Client: A phenylalanine juts from a loop of my target, an NTF2 fold immunity protein domain-containing protein from Flavobacteriaceae.

The target sequence is: MKRAIVILLTLVFYSCMDTKAKENSGMNVKSPTQLTEEFIVDYKEWNDLAYILSNSDDESADEKIEKAYHDLILKYCSPDKKYQGIVYGSEADHCGEQEKITEEIIDDEVAIVKTTFKDREFDFMEYNYEYRYIKTDSKWILDEVYLVDEDGKYEGL

My starting nanobody is: EVQLVESGGGLVQPGGSLRLSCAASGSTFILIAMAWYRQAPGKGRELVAGIASNGSTTYADSVKGRFTISRDNAKNTLYLQMNSLRPEDTAVYYCAFLFLDPEQFRRKSYWGQGTLVTVSS

How do they meet?

Consultant: That residue, Phe122, and its neighbors Phe124 and Met125 form a hydrophobic patch flanked by acidic residues. The nanobody covers it with its binding loops, the CDRs, and some framework. Numbering is sequential along each chain, not an antibody scheme. All structures and changes in binding here are computed, not measured.

Client: What does L98Y do in CDR3?

Consultant: Predicted binding is greatly reduced. The binder's Leu98 rests against target Phe122, whereas tyrosine yields no reliable pose. Its ring may be too bulky.

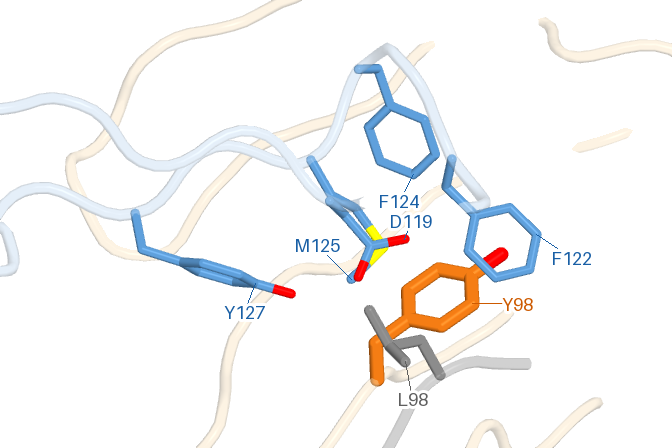
L98Y near target Phe122 and Tyr127, with the old side chain gray, the new one orange and target residues blue. In every panel, a dashed line is a polar contact in that particular model; the text follows the consensus of the predictions, so the two can differ.

Client: And L98I?

Consultant: Predicted affinity decreases, and the pose is uncertain. Isoleucine matches leucine in size but branches nearer the backbone, so shape probably matters beside Phe122.

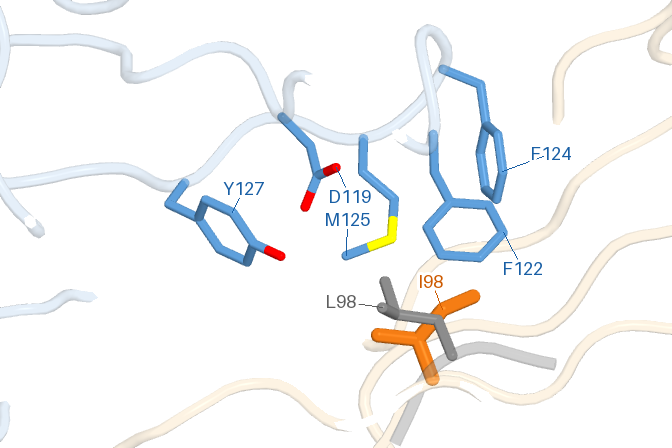
L98I with target Phe122, Met125 and Tyr127.

Client: What about F105G, also in CDR3?

Consultant: It is predicted to strengthen binding. Phe105 has no consistent target contact, while Gly105 makes a backbone-to-backbone hydrogen bond with target Glu155. Binder Ile30 and Leu100 gain contact with target Tyr154, and Leu98 with Tyr127. Glycine's flexibility may let the loop settle against that strand. This becomes the best design so far.

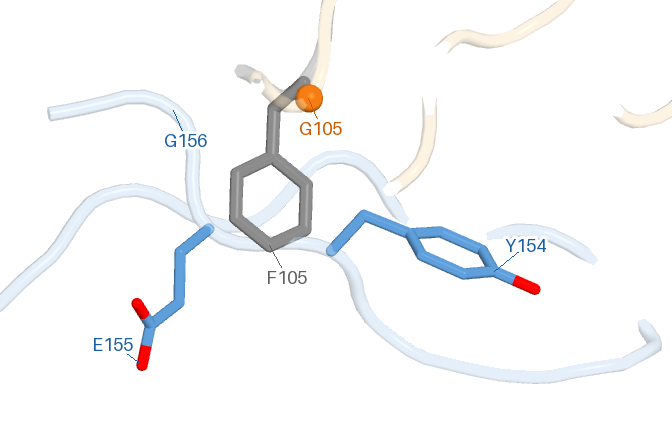
F105G by target Tyr154 and Glu155, with the old binder overlaid on the new pose.

Client: Building on that, G50I in CDR2?

Consultant: Predicted affinity falls sharply. Gly50 only grazes target Phe124, and isoleucine leaves no credible pose. The ring may need the space glycine leaves open.

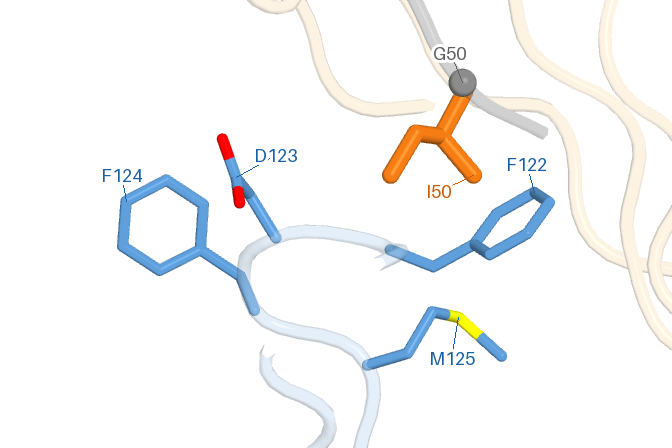
G50I beside target Phe124 and Met125.

Client: How does A52D+L100V fare?

Consultant: This mutant is predicted to bind more weakly. In CDR2, Ala52 lies against target Met125, which aspartate hardly reaches. In CDR3, the shorter Val100 keeps target Leu147 but loses Tyr154. Either loss could be responsible, and a new contact from binder Ile32 to Tyr127 does not compensate.

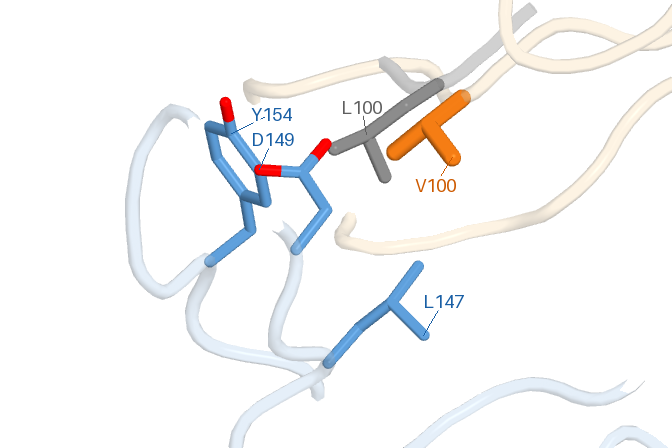
L100V with target Leu147 and Tyr154.

Client: L98F?

Consultant: Predicted binding is much reduced. Leucine's contacts with target Phe122 and Tyr127 give way to an uncertain pose. This echoes tyrosine, suggesting that ring bulk is a problem even without the hydroxyl.

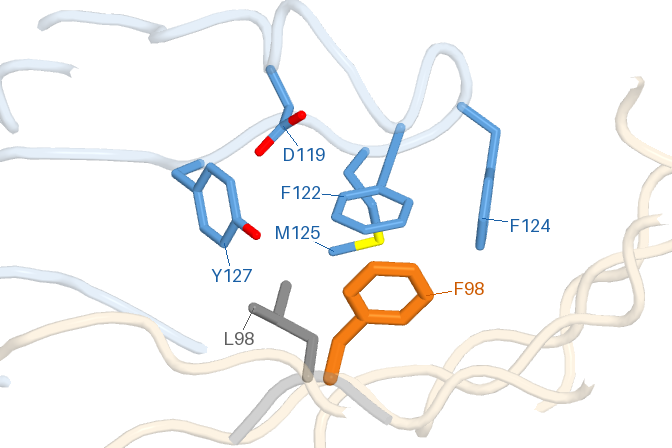
L98F near target Phe122 and Tyr127.

Client: What happens with A33N+L98Y?

Consultant: The pair is predicted to weaken binding greatly, with no dependable pose. Ala33 in CDR1 nestles against target Phe122, Phe124 and Met125, where a polar amide seems ill suited. But L98Y alone was already costly, so asparagine's share is unknown.

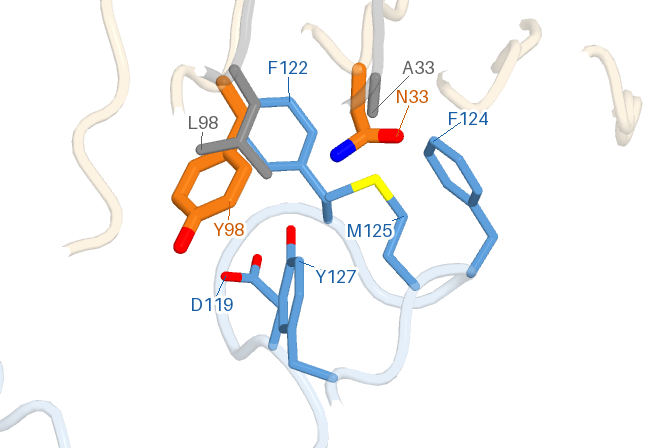
A33N+L98Y around target Phe122, Phe124 and Met125.

Client: And L98G?

Consultant: Predicted affinity drops steeply, and the pose is again unresolved. Glycine removes the side chain touching target Phe122 and Tyr127, probably leaving a gap.

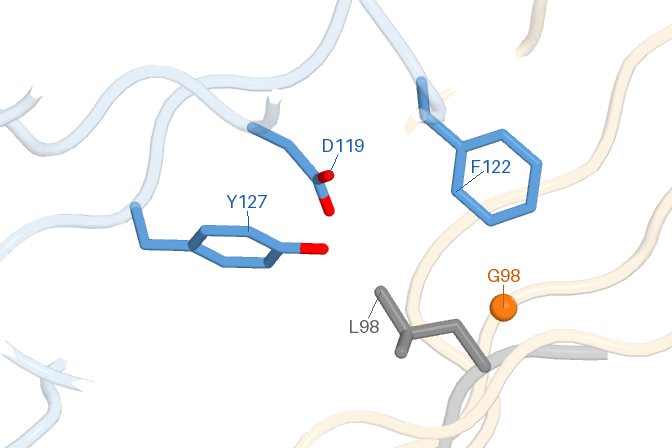
L98G with target Phe122 and Tyr127.

Client: L98T?

Consultant: It is predicted to bind more weakly. Threonine keeps target Phe122 but loses Tyr127, which binder Ile32 picks up. The binder also loses Ala33's contact with Phe124, Arg107's salt bridge to Asp119 and Ser109's hydrogen bond to Glu121. A smaller, more polar residue here seems to unsettle its neighbors.

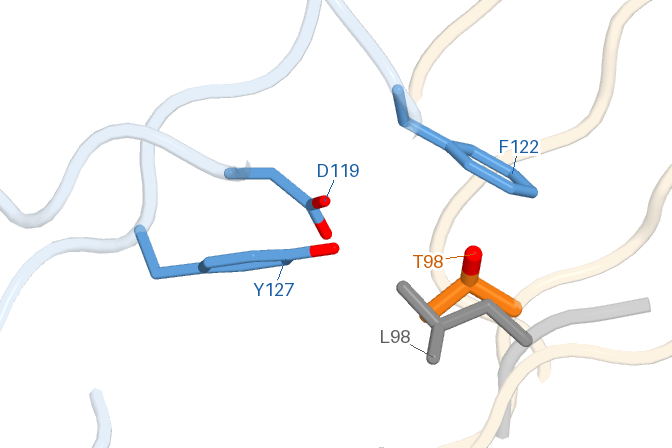
L98T near target Asp119, Phe122 and Tyr127.

Client: What of G50K+G105D?

Consultant: Predicted binding is severely reduced, and no trustworthy pose emerges. Lysine might crowd target Phe124, while aspartate could disturb the backbone bond to Glu155 or repel that acid. Their effects cannot be separated.

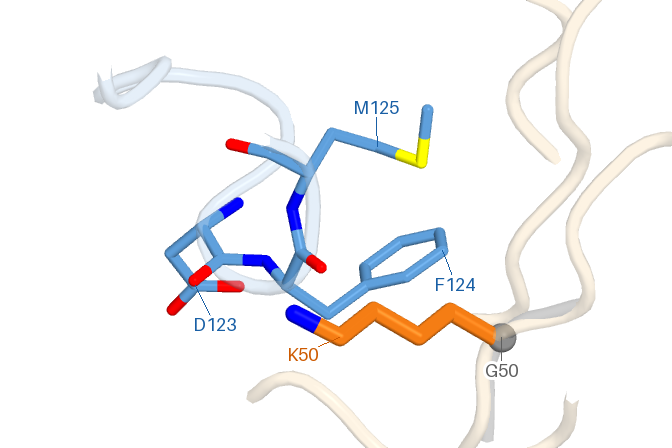
G50K by target Phe124, with the mutant overlaid on the earlier design's pose.

Client: T58A, at the end of CDR2?

Consultant: Predicted binding is essentially unchanged. Both residues touch target Phe124, so threonine's hydroxyl appears dispensable. The best design so far still carries only F105G.

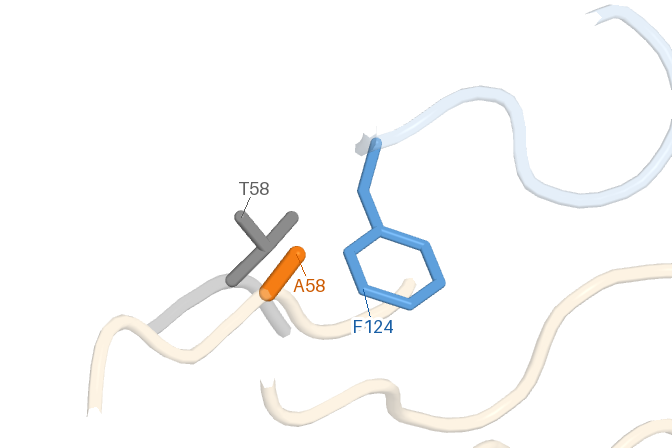
T58A against target Phe124.

Client: A96V+L100R, both in CDR3?

Consultant: This mutant is predicted to bind far more weakly and cannot be placed with confidence. Ala96 sits against target Phe122, and Leu100 against Leu147 and Tyr154. Valine may crowd the ring, arginine may bring charge into a hydrophobic contact, or both.

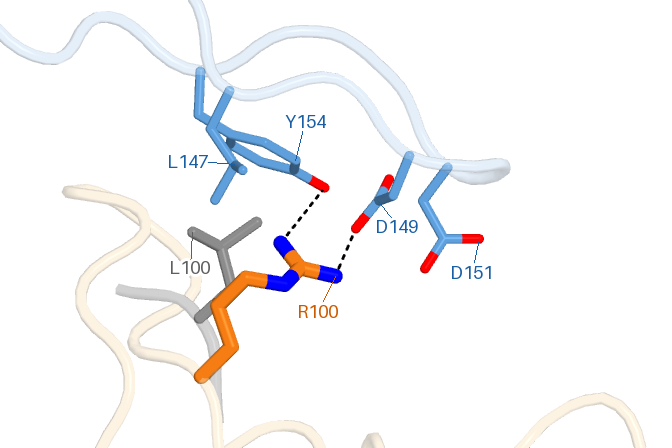
L100R near target Leu147, Asp149 and Tyr154.

Client: How about R107V in CDR3?

Consultant: Predicted affinity increases. Arg107 forms a salt bridge with target Asp119, hydrogen-bonds to Tyr129 and lies against Phe117 and Tyr127. Valine keeps only Tyr127 and adds Leu147. Binder Ile32, Leu98 and Leu100 gain Tyr127, Met125 and Asp149 respectively, while Ile30 loses Tyr154 and Ser109 loses its hold on Glu121 and Phe122. Compact hydrophobic packing may outweigh polar bonds that compete with water. R107V joins F105G in the best design so far.

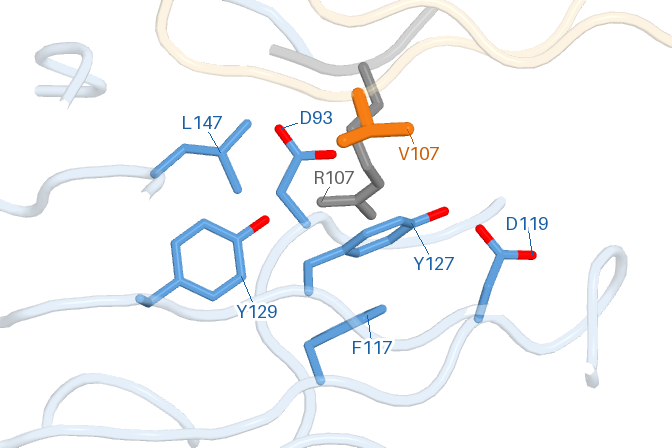
R107V among target Asp119, Tyr127, Tyr129 and Leu147.

Client: From there, L98I+S109Q?

Consultant: Predicted binding stays about the same. Ile98 retains target Phe122 but gives up Met125 and Tyr127. Gln109 in CDR3 hydrogen-bonds to Asp119 and meets Phe122, which serine only brushed. Framework Tyr37 and Trp111 also reach Phe122, while Ala33 loses it. The gains may offset isoleucine's earlier cost, but the surrounding design has changed too. Neither replacement is kept.

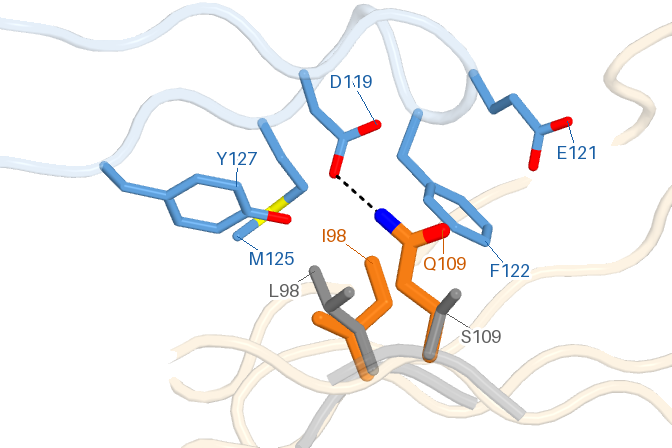
L98I+S109Q with target Asp119, Phe122 and Tyr127.

Client: G50R?

Consultant: It is predicted to weaken binding drastically. Glycine's light touch on target Phe124 gives way to an unreliable pose, as with isoleucine and the lysine-containing pair. Lack of room would explain them all.

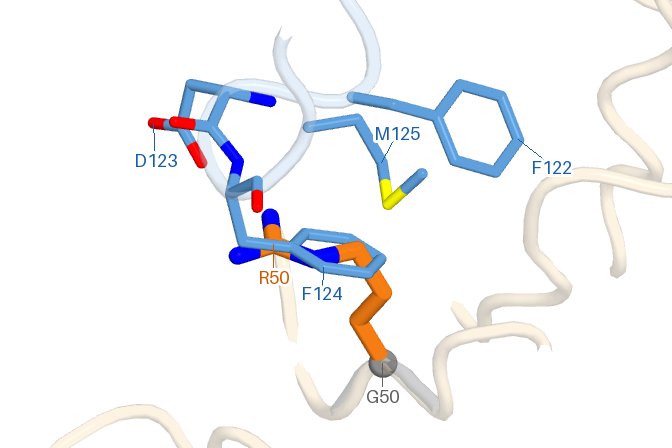
G50R by target Asp123 and Phe124, with the mutant overlaid on the earlier design's pose.

Client: And A52K+R106H?

Consultant: Predicted binding is improved. Ala52 by now scarcely reaches target Phe124 and Met125, whereas Lys52 lies against both, plausibly through its hydrocarbon stem. In CDR3, His106 keeps arginine's contacts with target Val87 and Asp93, hydrogen-bonding to Asp93 in place of the salt bridge, but loses the bonds to Tyr43 and the Gly156 backbone.

Elsewhere, binder Ile30 regains Tyr154, Ser109 regains Glu121 and Gln104 meets Val87, while Ile32 loses Tyr127, and Ala33 and Ala35 lose Phe122. Both replacements are kept, though neither can be credited alone.

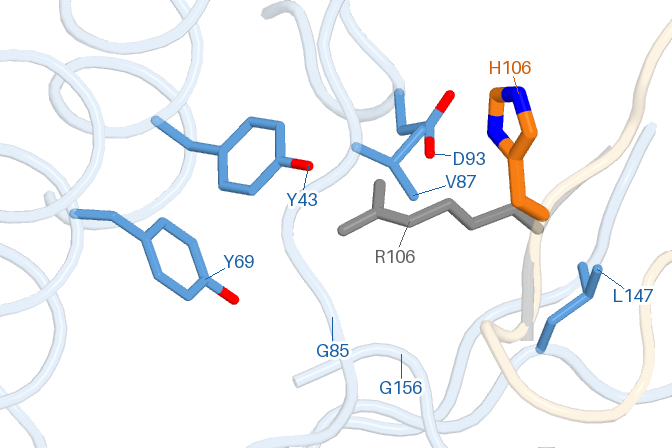
R106H with target Tyr43, Val87, Asp93 and Gly156.

Client: Which design is best overall?

Consultant: A52K+F105G+R106H+R107V, which has a confidently modelled interface and is predicted to bind far more tightly than the starting nanobody.

Its sequence is: EVQLVESGGGLVQPGGSLRLSCAASGSTFILIAMAWYRQAPGKGRELVAGIKSNGSTTYADSVKGRFTISRDNAKNTLYLQMNSLRPEDTAVYYCAFLFLDPEQGHVKSYWGQGTLVTVSS

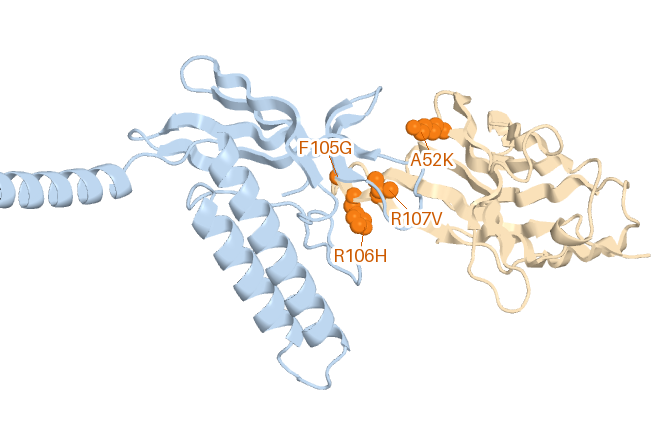
The final complex, with the target pale blue, the binder pale orange and side chains that differ from the start as orange spheres.

Client: So what does this target want from a binder?

Consultant: The predictions favor close hydrophobic packing around target Phe122, Phe124, Met125 and Tyr127. On the binder, that means leucine at 98, glycine at 50 and valine at 107, with either threonine or alanine at 58. Glycine at 105 is favored for a backbone bond to target Glu155.

Evidence from paired replacements is less certain, but supports keeping alanine at 33 and 96 and leucine at 100, against target Leu147 and Tyr154, and combining Lys52 with His106. Polar contacts edge the modelled interface: binder Tyr37, Arg45 and Ser109 to target Glu121, Asn54 to Glu150, and His106 to Asp93.

The predictions argue against rings or small residues at 98, bulk at 50, and assuming that an acidic target always rewards arginine.